Side-chain choices for an antibody Fv against a Pseudomonas CENP-V/GFA domain-containing protein

This site on a Pseudomonas CENP-V/GFA domain-containing protein poses a mixed chemical problem. Acidic and basic side chains sit close together, next to hydrophobic strand residues and exposed loop backbone. A binder has to cover the nonpolar surface while giving a partner to any polar group it takes out of water. All structures and binding outcomes here are computed predictions, with no experiments behind them.

Target: MLKGSCLCGAVTYEVDTSLEKAIHCHCSMCRKAHGAAFATYTTVSKKSFRFTTGEADVAAYRSSPEVVRTFCRRCGSNLQFLRDGRDTLGLALGSLDSALGALPVDEIFTEAQPSWYQAPVRHG

Starting Fv: VH: QVQLVQSGAEVKKPGSSVKVSCKASGYTFTDYTISWVRQAPGQGLEYLGIINPEYGETNYNEKFKGRVTITADKSTSTAYMELSSLRSEDTAVYYCARLTSPAYVIGYEASVWGQGTMVTVSS VL: DVVMTQSPLSLPVTLGQPASISCRSSQSLRDDPFGDTLYWFQQRPGQSPRRLIYEASKRDSGVPDRFSGSGSGTDFTLKISRVEAEDVGVYYCMQDLIGHKTFGQGTKLEIK

Structure prediction before any mutation:
Amino acid sequence: MLKGSCLCGAVTYEVDTSLEKAIHCHCSMCRKAHGAAFATYTTVSKKSFRFTTGEADVAAYRSSPEVVRTFCRRCGSNLQFLRDGRDTLGLALGSLDSALGALPVDEIFTEAQPSWYQAPVRHG
Amino acid sequence: QVQLVQSGAEVKKPGSSVKVSCKASGYTFTDYTISWVRQAPGQGLEYLGIINPEYGETNYNEKFKGRVTITADKSTSTAYMELSSLRSEDTAVYYCARLTSPAYVIGYEASVWGQGTMVTVSS
Amino acid sequence: DVVMTQSPLSLPVTLGQPASISCRSSQSLRDDPFGDTLYWFQQRPGQSPRRLIYEASKRDSGVPDRFSGSGSGTDFTLKISRVEAEDVGVYYCMQDLIGHKTFGQGTKLEIK
Repeated sequence: MLKGSCLCGAVTYEVDTSLEKAIHCHCSMCRKAHGAAFATYTTVSKKSFRFTTGEADVAAYRSSPEVVRTFCRRCGSNLQFLRDGRDTLGLALGSLDSALGALPVDEIFTEAQPSWYQAPVRHG
Repeated sequence: QVQLVQSGAEVKKPGSSVKVSCKASGYTFTDYTISWVRQAPGQGLEYLGIINPEYGETNYNEKFKGRVTITADKSTSTAYMELSSLRSEDTAVYYCARLTSPAYVIGYEASVWGQGTMVTVSS
Repeated sequence: DVVMTQSPLSLPVTLGQPASISCRSSQSLRDDPFGDTLYWFQQRPGQSPRRLIYEASKRDSGVPDRFSGSGSGTDFTLKISRVEAEDVGVYYCMQDLIGHKTFGQGTKLEIK
């Protein structure tokens, strides 16, 4: 059982599955939604996710006809990336409180990286 | 009881416009997107675009960009597709469809299609 | 645009025998975190289409279990384990990767 929360703690959730990888999405919508060079998500079955407290404080923004992004209305923390008609969701991985080991990382939409972004230099 | 009922057949001249209606019943209209798809005689299906009726967000097939406009009237639970600058190759049956369940639904719902509207473009 | 290519375009099948329809996309349909964005539709003669399969392999409500979808990435297959008379019609794959939807050309299934 994995647990997460928004910045202010008003919204909490549980995930009853193991996480297999992290996804860095560099598309412009993800950058704007998170105020960052990319958003980091992980795939979660909708059936394995539940809000445990503060669901009434979860707000939703429909960023395209079939895409919904949820966040805490009190503090703005991003929580879920949803698409209509799918059995999975993208969990905003930065909201997870449970400790994880290292996850493999996939990068998507790297062609949309902003002009100011430079990938960190790896130091062995 | 979930239904999409479309307006009747139309005959149009090249260069004119057509507006097809799609009235929804049996469900909460603003919870679902409506897609528009056409089928020329003897041909396959071709996607035109989509609307989310809650806020009116749309996406269109690039092939039709500038000629297609999709709208929704929440008060009548009706979606509309308008195609302008008609050509003979626009002769087709036009369908509206509810293809996807809302993000909050767990499980899956059957697709719902209108009966189709024949639009004939002839000189 | 993502181009969807179906084969065969015409599929005569003996009643009670299996049928298989292939769909290939011009690019990967993997849409993380949401899985493969591939759908199958059936259009019976004189009727509106209906969806059979979503997310490449999941059956829509009310679709018989003789229909199954498989594949990932760029290569997908719809199978009918035992063709029945009501299965006559045209079958379409459709992709729904970011932006807009595109259909394959269709496969006309007929009883020999």

Binder residues carry H: for the heavy chain or L: for the light chain, and target residues have no prefix. Numbering runs sequentially along each chain rather than by an antibody scheme. Each trial is compared with the working design, meaning the best variant so far.

Trial 1 is H:I50Y + H:Y108Q. H:I50, in CDR-H2, rests against the target loop at P65 and E66, while H:Y108, in CDR-H3, lies against G85. With this pair, predicted binding comes out weaker than for the starting design, which stays in place. No reliable pose emerges. Tyrosine may crowd the P65 loop, but the two changes cannot be separated.

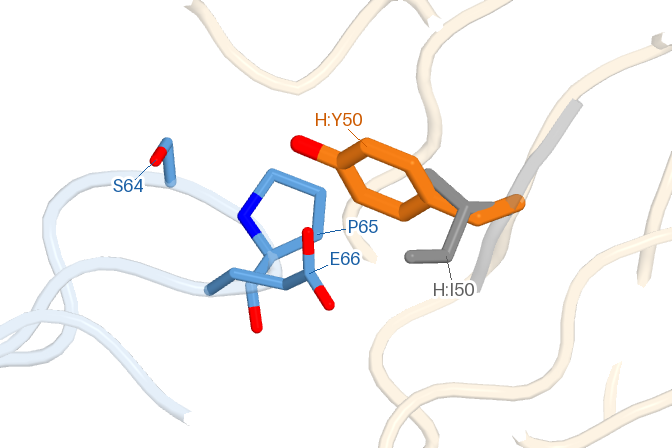
H:I50Y overlaid on the earlier design's pose near S64, P65 and E66, with the old side chain gray, the new one orange and target residues blue. In every panel, a dashed line is a polar contact in that particular model; a bond that most other predictions lack is treated as absent in the text.

Trial 2 is L:F34Y + L:K101N. L:F34, in CDR-L1, nestles among F81, L82, R83, R86, T88 and L89, and L:K101, in CDR-L3, forms a salt bridge with E66. The pair is expected to weaken binding and is dropped. The complex is too uncertain to read, though burying a hydroxyl or removing a charge partner of E66 could each be costly.

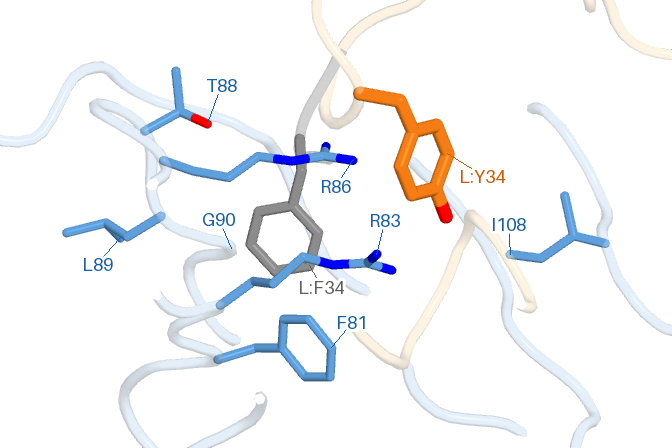
L:F34Y among target F81, R83, R86, T88 and L89.

Trial 3 is H:N52H, in CDR-H2, where asparagine touches R62 and P65 and hydrogen-bonds to the P65 backbone. Per the model, binding moves upward, and this becomes the working design. Histidine keeps both neighbors and now hydrogen-bonds to R62. That bond and the ring's broader surface probably outweigh the loss of the H:Y108 contact with G85 and the L:D31 salt bridge to R86.

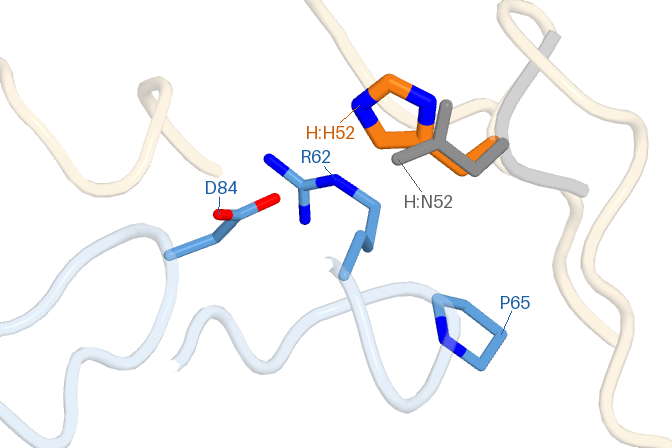
H:N52H with target R62, P65 and D84.

Trial 4 is H:E57Q + L:D32Y. H:E57, in CDR-H2, lies against R62 and P65. L:D32, in CDR-L1, pairs with K21 and touches I23, but sits near the like charge of D106. Once both changes are made, the modelled interaction is strengthened, and both carry forward. Glutamine adds a hydrogen bond to the R62 backbone, tyrosine hydrogen-bonds to K21 and contacts I23 and I108, and L:D31 regains R86. Relief of repulsion, added packing and the backbone bond could all contribute, so neither change gets sole credit.

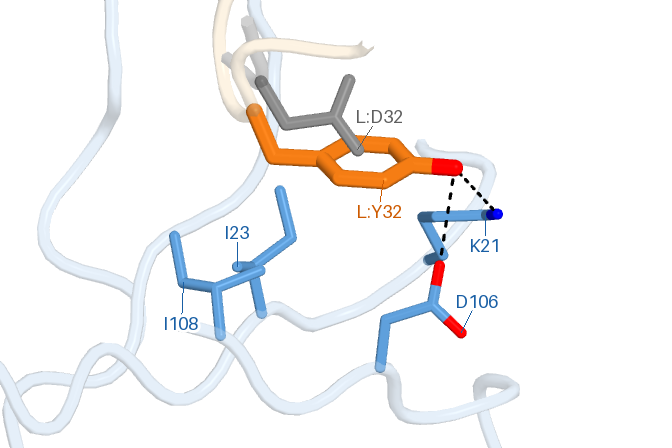
L:D32Y with target K21, I23, D106 and I108.

Trial 5 is H:I50W, replacing the isoleucine against P65 and E66. With tryptophan, computed binding comes out far weaker than for the working design, so isoleucine stays. There is no dependable pose, but the indole is probably too large for this space.

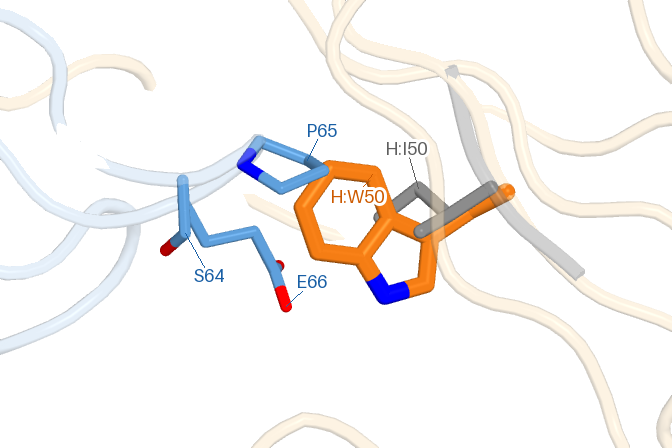
H:I50W overlaid on the earlier design's pose beside S64, P65 and E66.

Trial 6 is H:T33K, at a CDR-H1 threonine that leans on P65. It is expected to weaken binding greatly and is set aside. Lysine forms salt bridges with E66 and D84, but its position no longer touches P65, H:I50 comes off P65 and E66, and H:H52 loses its bond to R62. The new charge pairs apparently cannot pay for the disturbed fit around them.

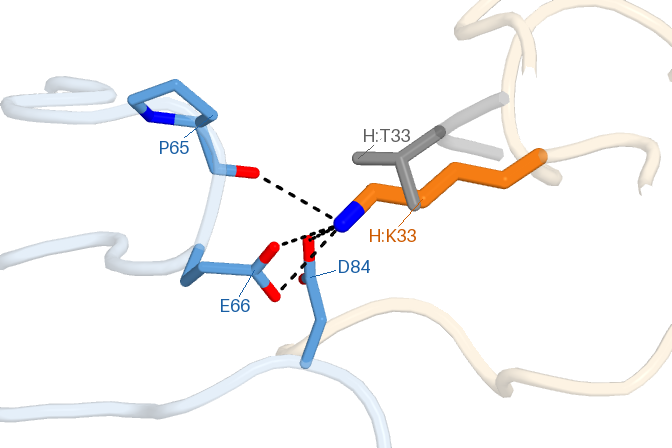
H:T33K with target P65, E66 and D84.

Trial 7 is H:I106V, at a CDR-H3 residue touching K47 in a target helix. Per the model, binding moves neither up nor down to any clear degree, and the working design stands. Valine contacts both K46 and K47, suggesting that the smaller branched side chain does much the same job.

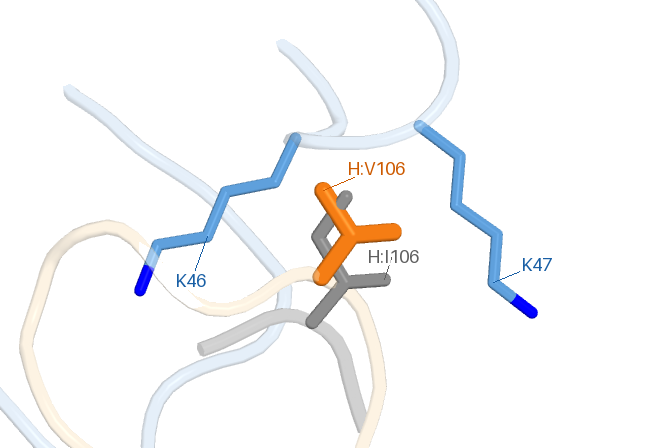
H:I106V beside target K46 and K47.

Trial 8 is H:T100S, in CDR-H3, where threonine hydrogen-bonds to E66 and touches D84 and G85. Once serine is in, the predicted interaction is strengthened, and the change is kept. The E66 bond and D84 contact remain, while the G85 contact goes. Removing the methyl may let the hydroxyl settle more comfortably, although the contacts alone do not explain the gain.

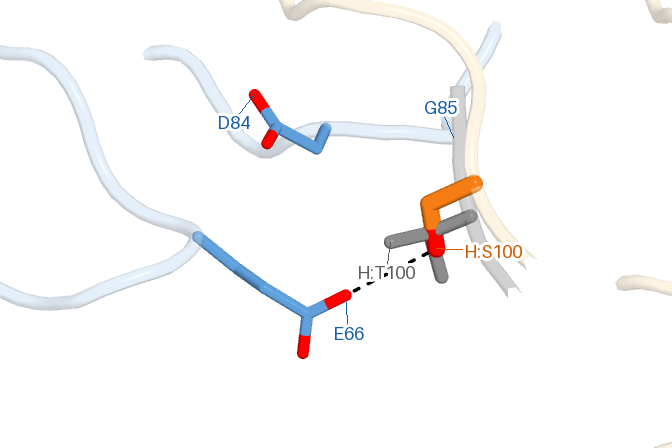
H:T100S with target E66, D84 and G85.

Trial 9 is H:S101Y + L:Y32L. H:S101 makes a backbone-to-backbone hydrogen bond with G85, and L:Y32 bonds to K21 and rests on I23. With this pair, modelled binding comes out about equal to the working design, and neither is adopted. H:Y101 keeps the backbone bond and adds contact with G85. L:L32 touches I23 and D106 but gives up K21, and L:D31 loses its bridge to R86. Gains and losses may cancel, or both positions may simply be tolerant.

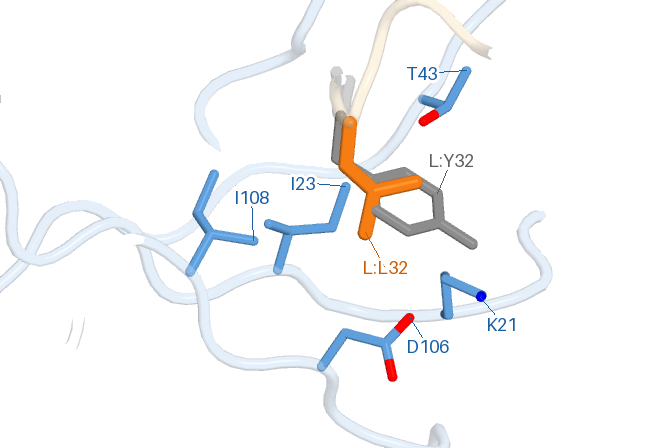
L:Y32L with target K21, I23, T43, D106 and I108.

Trial 10 is L:K58H + L:D96Q. L:K58, in CDR-L2, forms a salt bridge with D87, and L:D96, in CDR-L3, forms one with R83 while lying near E66. The pair is expected to weaken binding sharply and is discarded. Histidine finds no lasting contact, and glutamine only grazes E66 and R86. Losing the charge pairs probably costs more than easing repulsion with E66 returns, though each change's share is unknown.

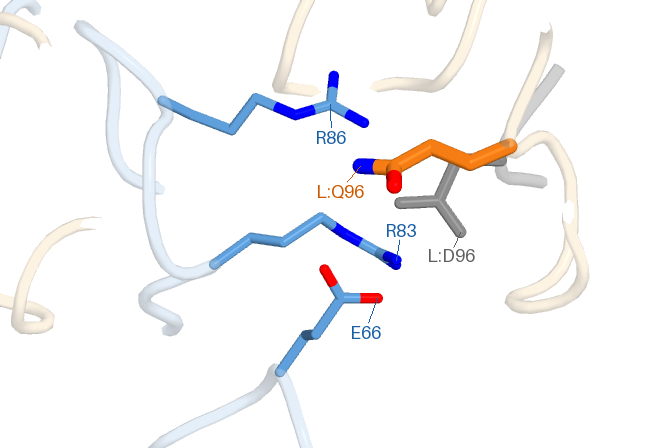
L:D96Q with target E66, R83 and R86.

Trial 11 is H:S101K, at the serine whose backbone bonds to G85. Per the model, binding stays roughly level, so serine remains. Lysine keeps that bond, lies against G85 and adds a salt bridge to D87. The backbone seems to be what matters here, and the cost of desolvating the new charge pair may offset its attraction.

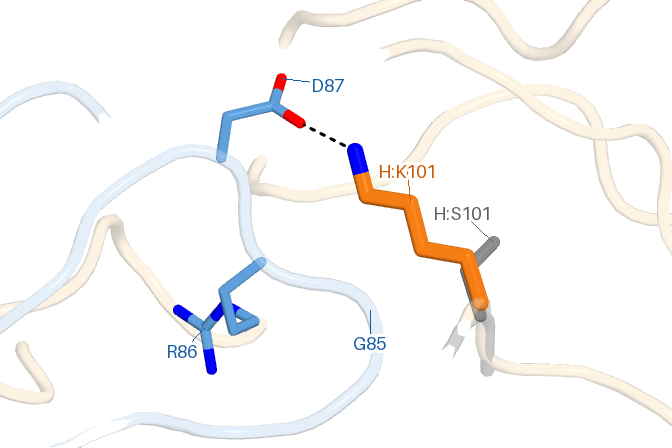
H:S101K beside target G85, R86 and D87.

Trial 12 is H:I50K + L:D31Q. The isoleucine sits against P65 and E66, and the CDR-L1 aspartate pairs with R83 and R86. Once both are replaced, the computed interaction is severely undermined, and the working design stands. No trustworthy pose is available. Lysine may fit poorly at H:50 and glutamine lacks the charge to pair with the arginines, but the trial isolates neither effect.

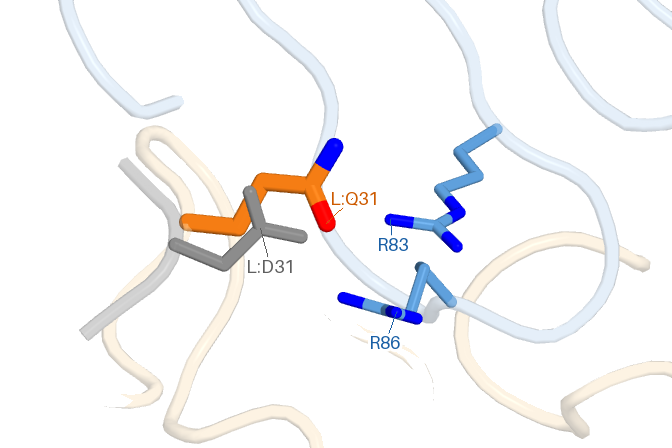
L:D31Q overlaid on the earlier design's pose near R83 and R86.

Trial 13 is H:P102E + L:P33V. H:P102, in CDR-H3, only brushes K46 and D84. L:P33, in CDR-L1, fits against T43, F81, L89 and G90, with its backbone bonded to T43 and T88. The pair is expected to weaken binding by a wide margin and is dropped. Valine retains only T88 and L89, glutamate hardly reaches G85, and the binder shifts, losing the contacts of H:S100 and H:S101. Either proline may be holding its loop in shape.

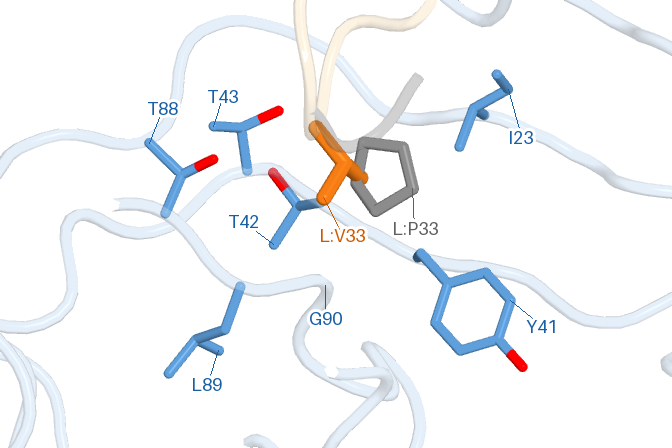
L:P33V with target Y41, T43, T88, L89 and G90.

Trial 14 is L:Y39W, replacing a CDR-L1 tyrosine that hydrogen-bonds to R86. Per the model, binding barely moves, and tyrosine stays. Tryptophan makes only glancing contact with R86, while H:Y104 picks up V68. The lost bond is presumably either modest in value or compensated.

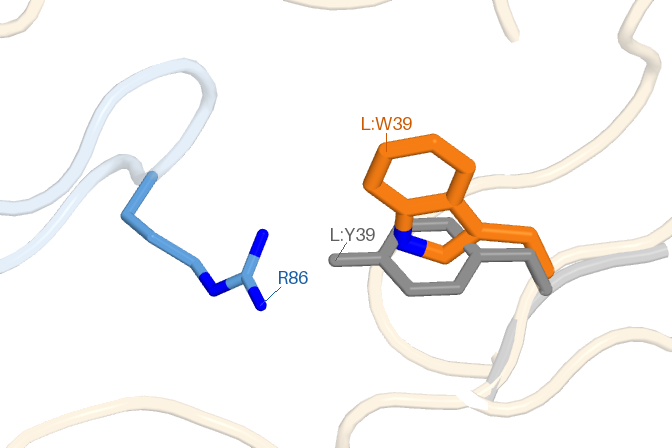
L:Y39W beside target R86.

Trial 15 is L:D31Y + L:F34Q. The aspartate bridges to R83 and R86, and the phenylalanine contacts F81, L82, R83, R86, T88 and L89. Once both changes are made, the predicted interaction is about as strong as in the working design, which is retained. Tyrosine touches I108, glutamine keeps only T88, and the bonds from L:Y32 to K21 and L:P33 to T88 disappear. The contacts do not explain why so much loss is tolerated.

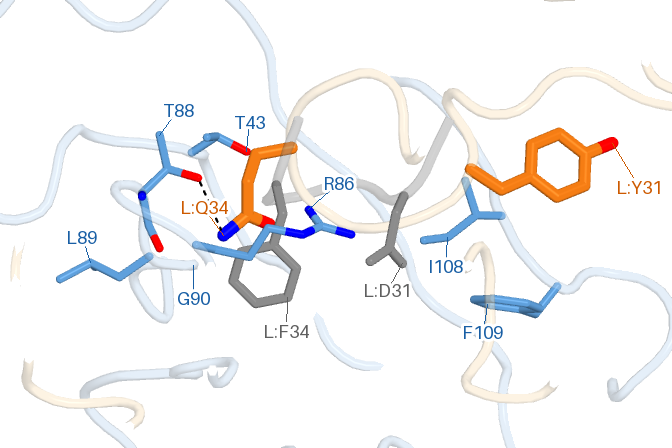
L:D31Y + L:F34Q with target T43, R86, T88, L89, I108 and F109.

Trial 16 is H:I50R, again at the isoleucine against P65 and E66. With arginine, predicted binding comes out far weaker than for the working design, and the change is rejected. The model settles on no clear pose. Although E66 offers an opposite charge, the likely problem is size, which fits tyrosine, tryptophan and lysine here too.

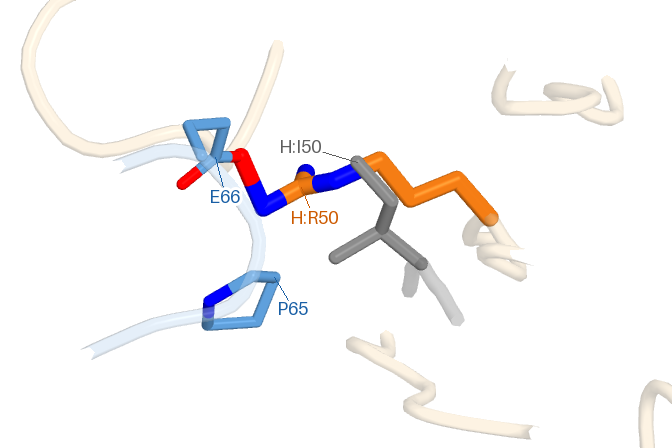
H:I50R beside target P65 and E66.

The best design of the series carries H:N52H + H:E57Q + H:T100S + L:D32Y. Its predicted binding is far better than that of the start, and the modelled interface is moderately confident.

Final Fv: VH: QVQLVQSGAEVKKPGSSVKVSCKASGYTFTDYTISWVRQAPGQGLEYLGIIHPEYGQTNYNEKFKGRVTITADKSTSTAYMELSSLRSEDTAVYYCARLSSPAYVIGYEASVWGQGTMVTVSS VL: DVVMTQSPLSLPVTLGQPASISCRSSQSLRDYPFGDTLYWFQQRPGQSPRRLIYEASKRDSGVPDRFSGSGSGTDFTLKISRVEAEDVGVYYCMQDLIGHKTFGQGTKLEIK

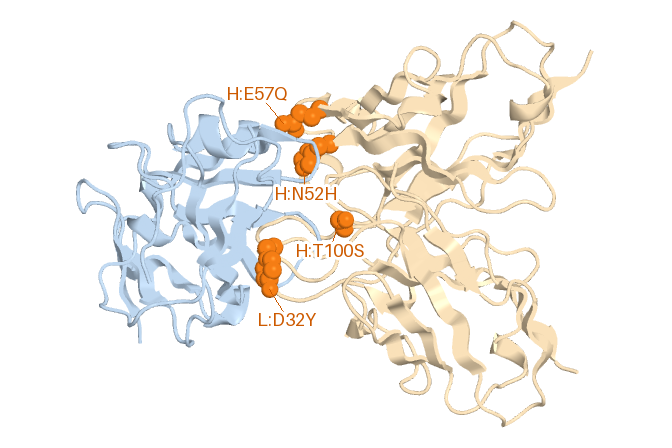
The whole final complex, with the target pale blue, the binder pale orange and side chains that differ from the start as orange spheres.

Around R62, P65 and E66, the predictions favor a close fit: compact branched residues at H:33 and H:50, histidine at H:52 and a small hydroxyl side chain at H:100. They also favor glutamine at H:57 together with tyrosine at L:32, which faces K21 and I23, over the original acids. Across the target's R83 to G90 stretch, they support keeping the charges of L:K58 and L:D96 and the prolines L:P33 and H:P102, although each pair is tested only jointly.

There appears to be more freedom at H:101, H:106 and L:39, and even the well-connected L:D31 and L:F34 tolerate one joint replacement. What the predictions disfavor is a bulky or long charged residue at H:50, lysine at H:33, and removing both of those light-chain charges or both prolines at once. An added salt bridge does not by itself improve predicted binding here, so preserve the neighboring fit first.